# A minibinder for a Deferribacterales six-bladed beta-propeller

Target sequence: MKILLAAVIIFSAITQGHALEFSASLLYKVTSGKQTTPADVVIESSDTAGVYDAFNGSYTVYKNGSAVSSVKKEFLKGGNCFVRNGNYYLFCNSKGHSLDMISSKFEVYSSAKLAVFDPTDVVVSSGYAYVADNDNHRIVKIDLAEAKEAASAGRYGKERLQFWYPYAVAFNQSGQLLVSEVLNTRIQKITKELKFYEFIGGWGINQGQFYRPTGIALHKGVNLFVADGYTGLIQYFDKDGKFAGVLTDASGKKLRFGSVTHIRINGNTLAVVDAFEKTVFIFQLKEKN

Starting binder: MSVKEKMKGLNREERKKLSKELIKEYIEQFGMEEPDINDEEKALEFYHKALKKALKRGIDKEEYKNKLEVQVEIMLLFKEE

Here is the predicted structure of the unmutated complex.
């Protein structure tokens, strides 16, 4: 027993390798005026992004920071998310209590409407949308083909499969759903069948802790990035859900935003929606092993 | 003066009194329903909902920052127990 314990300690010390490290270099940013609410972003490529504005009900595509097209629709006002799913968009229509499917011509062609619904983020897997229902403290699974609720899980609380203002959702490469909870100050990981797996983080300012976790994203389905809407920092975690670092610029200086609501990652492109600065930042994300 | 500066040096009862005054102000500003001010979790929910309304209205960034500080200071008050 004593020899085995010593071997375990020595083995643990020997396996300490290079720390996982990410940095982000700014490619461009889009700053909006006073009468705006940039609420979400779609990364089309490293040089092309669409910004959804909830105040104006608009979707504007930028190439290298210059607007190249814009659509304004009354039904787009007051939403919480705007994400691409193949050849159409999903819109978190909290005002209308629905998840809307929007064509490339910006027309609603299908809508999953519920009696109570406050969608704030959505992620798709195998024809189902997994939606954070913020005010109703639950995750809703929607059959996209039928445009109907297929399942839901959660209620207000702090226990397993309970939520307190679930906000953002993302899938890892193992097919597990990660959910940020603003007032439980944690990430909850659950299965596609809406069963508990684990918690990540907790209340605080220390490494791996949060004051106000909001936007989340996965880098290549492996590393979880979590934005804190109060500290303005983005923390990232290794494949096992352990704290790995705080996102920096290329010089190693911590990136600090005003108040982040959504982040998105597509390949090595990171987009950050800063509600305080009314700015969407587009970064090149770089991993050091 | 920021909420963090106003709360500096206040004891728990003085902080609760300030929170009650802020709740009245937010009710006027946003037309919100008064929470059960003796339920700490309901107070947190109230401030969170006010912050959501403020964000969607596109309020001034300093006003938004002050409201965010209120939520965090109330959370800290709960953690001091």

All structures and binding outcomes here are computed, not measured.

## Around the target's Arg212

Round 1. What do binder mutations Leu51→Ala, Lys65→Ile and Gln71→Asn do to binding?

Prediction: Binding is greatly reduced, so the starting design remains the template, the best design so far. Asn71 keeps a hydrogen bond to target Arg212 and Ile65 still rests on target Phe276, but Ala51 has no lasting contact. Hydrogen bonds from other binder residues to target Arg212, Ser94 and Lys278 disappear, suggesting a wider disturbance.

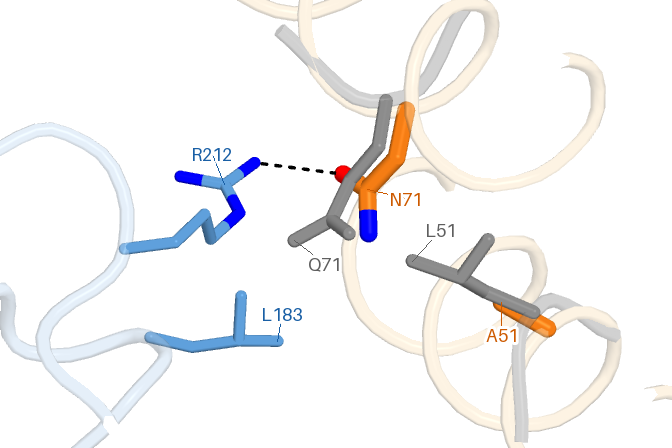
Gln71→Asn and Leu51→Ala near target Leu183 and Arg212, with old side chains gray, new ones orange and target residues blue. Only one of the repeated predictions is pictured each time, with dashes for its possible hydrogen bonds; the text goes by what most predictions agree on, which may be fewer bonds.

Round 2. Should a binder with Glu41→Leu, Leu51→Trp and Lys56→Ala bind worse than the template?

Prediction: Yes, far worse. Trp51 gains contacts around target Tyr167, Arg212, Ser259 and Thr261. However, Leu41 cannot form glutamate's polar links to target Tyr156 and Lys158, and Ala56 loses hydrogen bonds to target Gly78, Asn80 and Ser94. These losses or the tryptophan's bulk could be responsible.

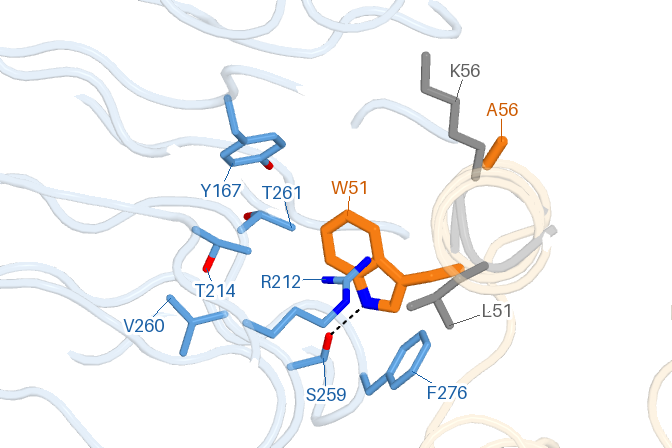
Lys56→Ala and Leu51→Trp, with target Tyr167, Arg212, Ser259 and Thr261.

## Helix 3, the loop and the target's tryptophans

Round 3. With Glu41→Lys, Glu45→Asp and Gly58→Asn, is the binder stronger or weaker than the template?

Prediction: Stronger, and all three mutations carry forward. Glycine offered only a backbone hydrogen bond to target Lys278; Asn58 bonds to that residue and the backbone of target Lys34, and lies against target Phe55. Asp45 adds a hydrogen bond to target Tyr165. The salt bridge to target Lys158 passes from binder position 41 to Glu40. Together these gains may outweigh hydrogen bonds lost by binder His48 and Lys56.

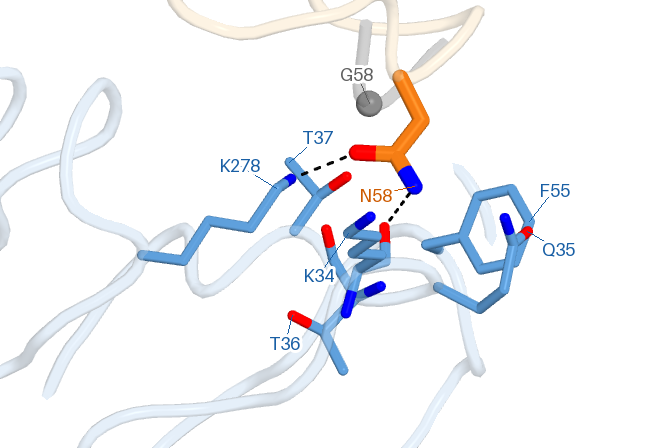
Gly58→Asn, with target Lys34, Thr37, Phe55 and Lys278.

Round 4. Were the binder to carry Leu44→Gln, Glu69→Lys and Leu76→Phe, how would it fare?

Prediction: Likely worse than the template. Gln44 stays on target Trp164, Lys69 settles against target Tyr230, and Phe76 reaches target Tyr211 as well as Trp203. The contacts do not explain the decline, though a polar amide may suit tryptophan's ring less well than leucine does.

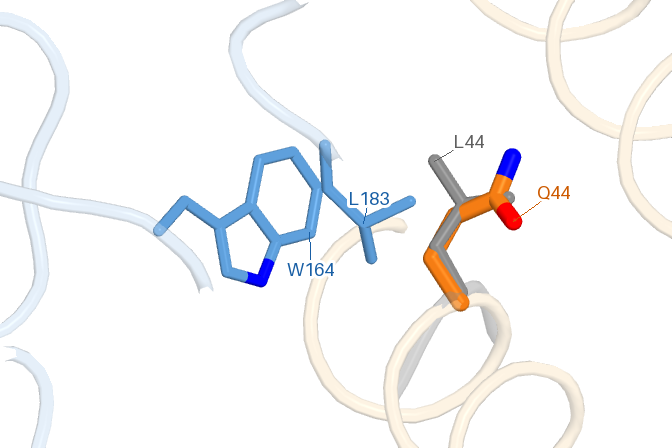
Leu44→Gln beside target Trp164 and Leu183.

Round 5. Do Glu40→Arg, Lys52→Gln and Lys79→Ile improve on the template?

Prediction: No, binding declines sharply. Arg40 loses the salt bridge to target Lys158. Neutral Gln52 keeps a hydrogen bond to target Asn134 but gives up the salt bridges to target Asp118 and Asp135. Ile79 still lies on target Trp203, so lost charge pairing is the likelier cause.

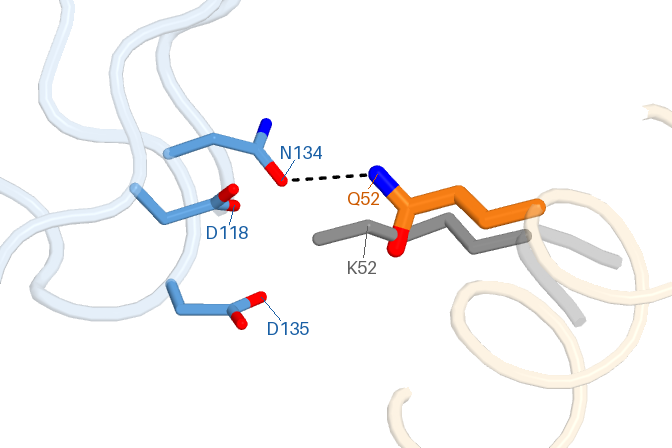
Lys52→Gln, with target Asp118, Asn134 and Asp135.

Round 6. Could Lys52→Leu and Asn58→His cost the binder some grip?

Prediction: Yes, the grip loosens. Nonpolar Leu52 cannot pair with the target's aspartates or bond to its Asn134. His58 holds target Lys278 but lets go of Lys34 and Phe55. Either mutation could account for the loss.

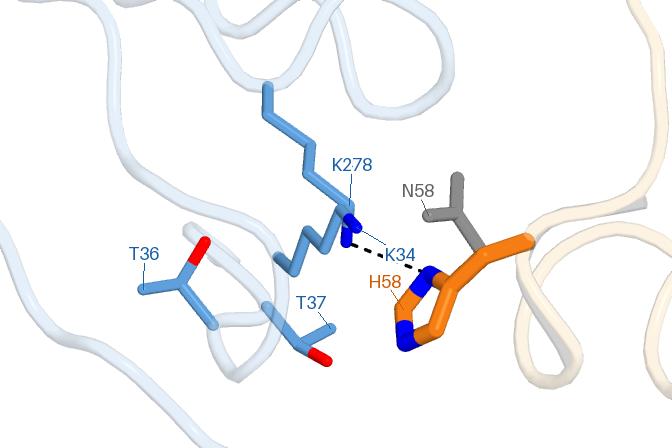
Asn58→His near target Lys34, Thr37 and Lys278, with the old binder overlaid on the new pose.

## Helix 4 at the target's Trp203, and neighboring helix 3

Round 7. What is the consequence of Leu51→Ile and Leu76→Lys in the binder?

Prediction: Binding is enhanced, and this becomes the template. Ile51 sits against target Arg212, which leucine only grazed, and binder His48 regains its hydrogen bond to that arginine. Lys76 preserves the contact with target Trp203, plausibly through its hydrocarbon stem. A better fit around the arginine may explain the gain, although neither mutation is tested alone.

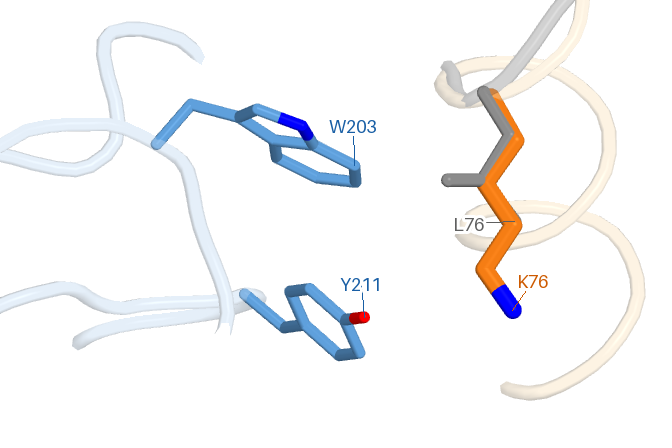
Leu76→Lys beside target Trp203 and Tyr211.

Round 8. Should a binder with Lys41→Glu and Lys76→Leu bind less well than the template?

Prediction: Yes, less well. Glu41 keeps the packing on target Tyr156 and Trp164, and Leu76 that on target Trp203, so the local contacts offer little explanation. Elsewhere, binder His48 switches its hydrogen bond from target Arg212 to Asn134.

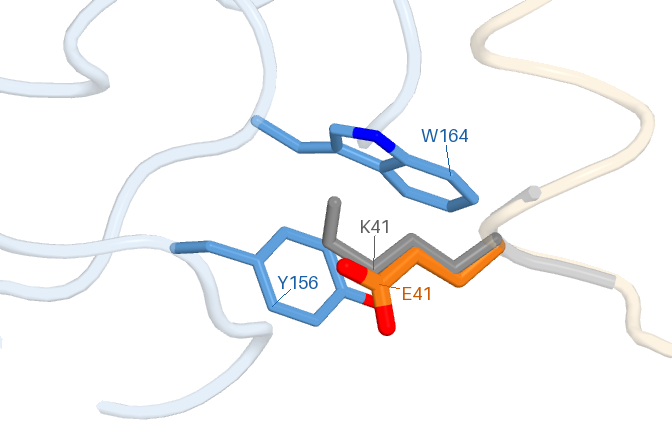
Lys41→Glu beside target Tyr156 and Trp164.

Round 9. Which better describes a binder with Gln71→Lys, Met75→Gln and Lys76→Thr: stronger or weaker?

Prediction: Much weaker than the template. Lys71 bonds to the backbone of target Tyr211 but brings positive charge close to target Arg212. Gln75 trades methionine's packing on target Leu183 for a backbone hydrogen bond, and Thr76 only brushes target Trp203. Repulsion and poorer hydrophobic packing probably outweigh the new bonds.

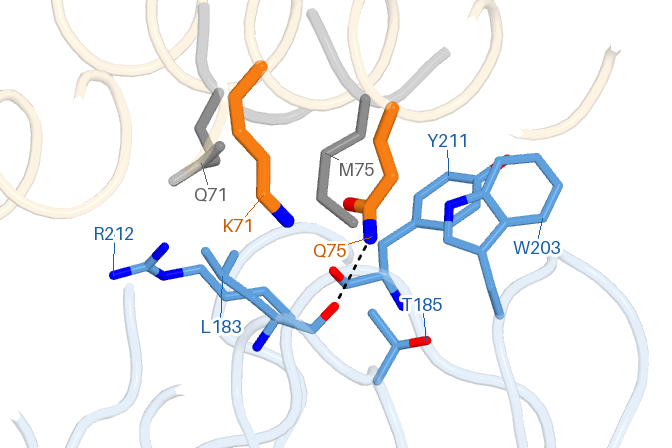
Met75→Gln and Gln71→Lys, with target Leu183, Trp203, Tyr211 and Arg212.

Round 10. How would the binder fare with Asp45→Glu, Lys56→Leu and Glu69→Lys?

Prediction: Likely worse than the template. Glu45 keeps the charge but loses the hydrogen bond to target Tyr165, which suggests that length matters here. Lys69 largely leaves target Tyr230, which may also contribute. Binder position 56 makes only glancing contact before and after.

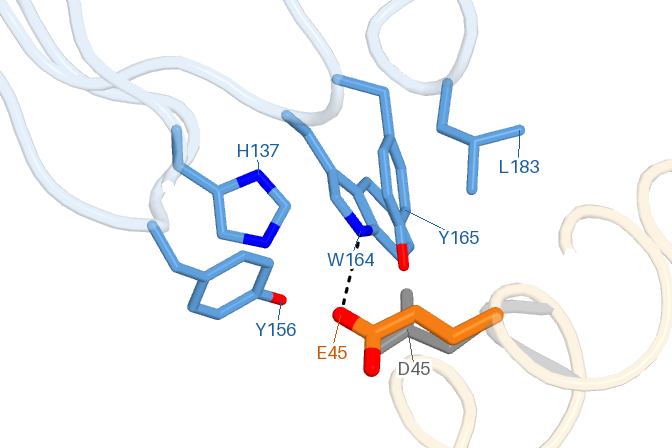
Asp45→Glu, with target Tyr156, Trp164 and Tyr165.

Round 11. Compared with the template, does binding improve with Glu40→Arg, Val72→Ala and Lys76→Leu?

Prediction: No, it falls steeply. Arg40 again forfeits the salt bridge to target Lys158, a plausible cause. Ala72 still meets target Tyr211 and Tyr230, though with less hydrophobic surface than valine, and Leu76 stays on target Trp203.

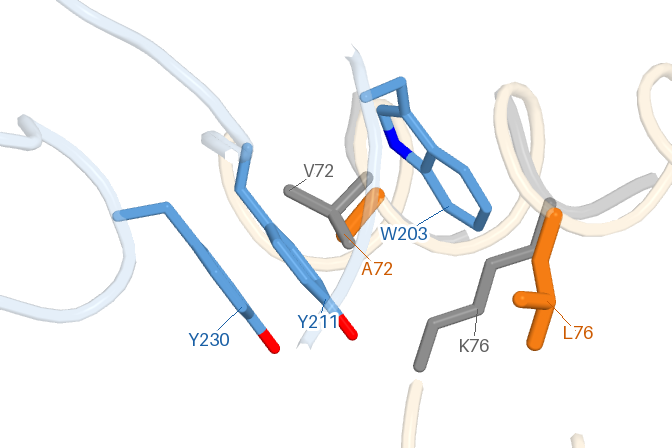
Val72→Ala and Lys76→Leu, with target Trp203, Tyr211 and Tyr230.

Round 12. Could Leu68→Phe, Val72→Leu and Lys76→Glu loosen the binder's hold?

Prediction: Yes, greatly. Phe68 extends to target Phe276 and Leu72 to target Trp203, which Glu76 scarcely reaches. Meanwhile, binder Leu55 and Asn58 lose contact with target Thr37, and Asn58 with target Phe55. The larger side chains may shift how the binder sits.

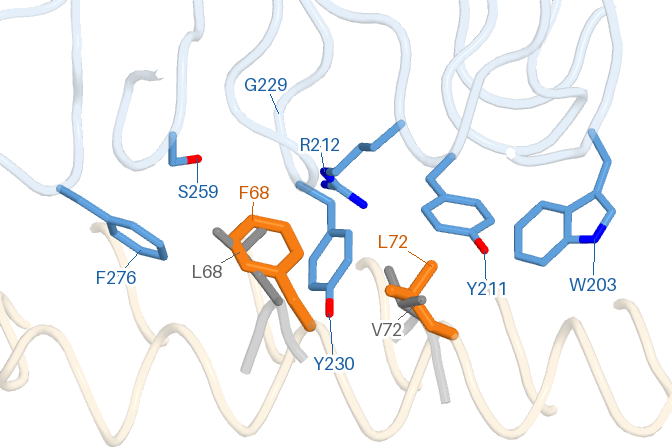
Leu68→Phe and Val72→Leu, with target Trp203, Tyr211, Arg212, Tyr230 and Phe276.

Round 13. What effect do Leu10→Met and Lys76→Thr in the binder have?

Prediction: Binding is about the same, and the template stays. Binder position 10 has no persistent target contact with either residue. Thr76 rests on target Trp203 as lysine did, suggesting that positive charge is not essential there.

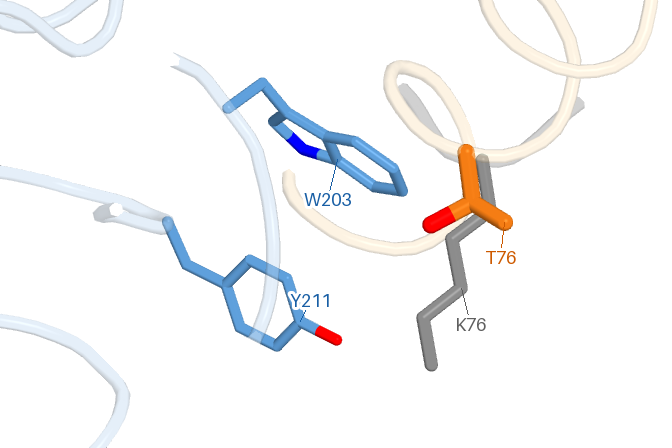
Lys76→Thr beside target Trp203 and Tyr211.

## Along the target's Tyr230, Phe276 and Lys278

Round 14. Should a binder with Lys65→Gly, Glu69→His and Ile74→Val bind worse than the template?

Prediction: No, it should bind better, and all three mutations are kept. His69 replaces packing on target Tyr230 with a hydrogen bond. Gly65 nearly gives up target Phe276, but binder Tyr64 now leans on that ring. Binder position 74 remains without a stable target contact. The new bond and aromatic contact may both help.

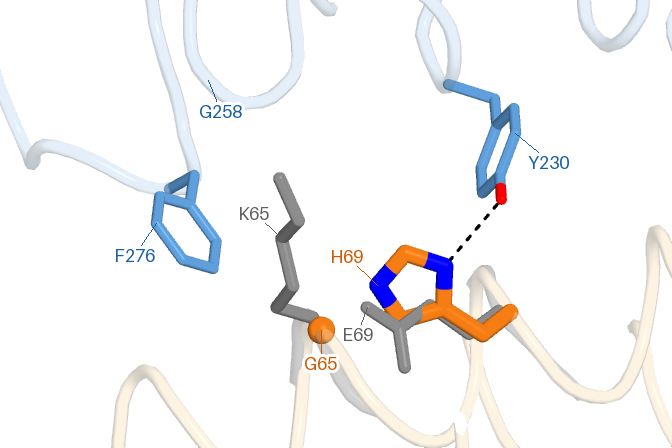
Lys65→Gly and Glu69→His, with target Tyr230, Gly258 and Phe276.

Round 15. Do Glu40→Met, Ile51→Val and Asn58→Gly make a stronger binder or a weaker one?

Prediction: A weaker one. Met40 leaves target Lys158 and Trp164, the shorter Val51 hardly reaches target Arg212, and Gly58 retains only a backbone bond to target Lys278. New backbone hydrogen bonds nearby apparently fail to compensate.

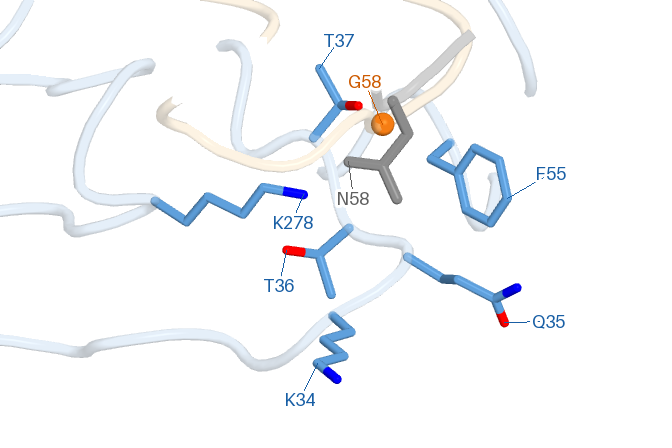
Asn58→Gly, with target Lys34, Thr37, Phe55 and Lys278.

## The whole interface

The best design comes from round 14 and is predicted to bind far better than the start. It carries Glu41→Lys, Glu45→Asp, Leu51→Ile, Gly58→Asn, Lys65→Gly, Glu69→His, Ile74→Val and Leu76→Lys.

Final binder: MSVKEKMKGLNREERKKLSKELIKEYIEQFGMEEPDINDEKKALDFYHKAIKKALKRNIDKEEYGNKLHVQVEVMKLFKEE

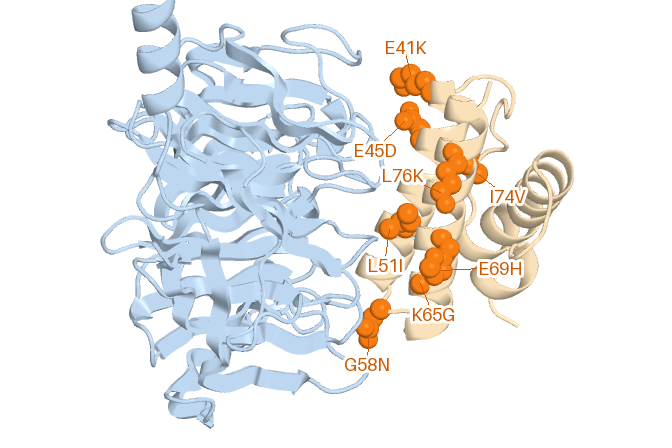
The final complex, with the target pale blue, the binder pale orange and side chains that differ from the start as orange spheres.

Because the mutations come in groups, preferences at single positions are inferences. On binder helix 3, the predictions favor complementary charges: Glu40 facing target Lys158, and Lys52 facing target Asp118 and Asp135. They also favor a short acid at 45 for target Trp164 and Tyr165, Lys41 and Leu44 against that tryptophan, and His48 and Ile51 at target Arg212. Binder Lys56 and the loop's Asn58 supply hydrogen-bonding side chains.

On helix 4, they favor moderately sized hydrophobic residues, Leu68, Val72 and Met75, across the target's Arg212, Tyr211, Tyr230, Leu183 and Trp203. Binder His69 and neutral Gln71 add hydrogen bonds, while position 76 accepts lysine or threonine.

The predicted losses argue against removing the salt bridges at binder positions 40 and 52, placing positive charge beside target Arg212, or adding bulk simply to gain contacts.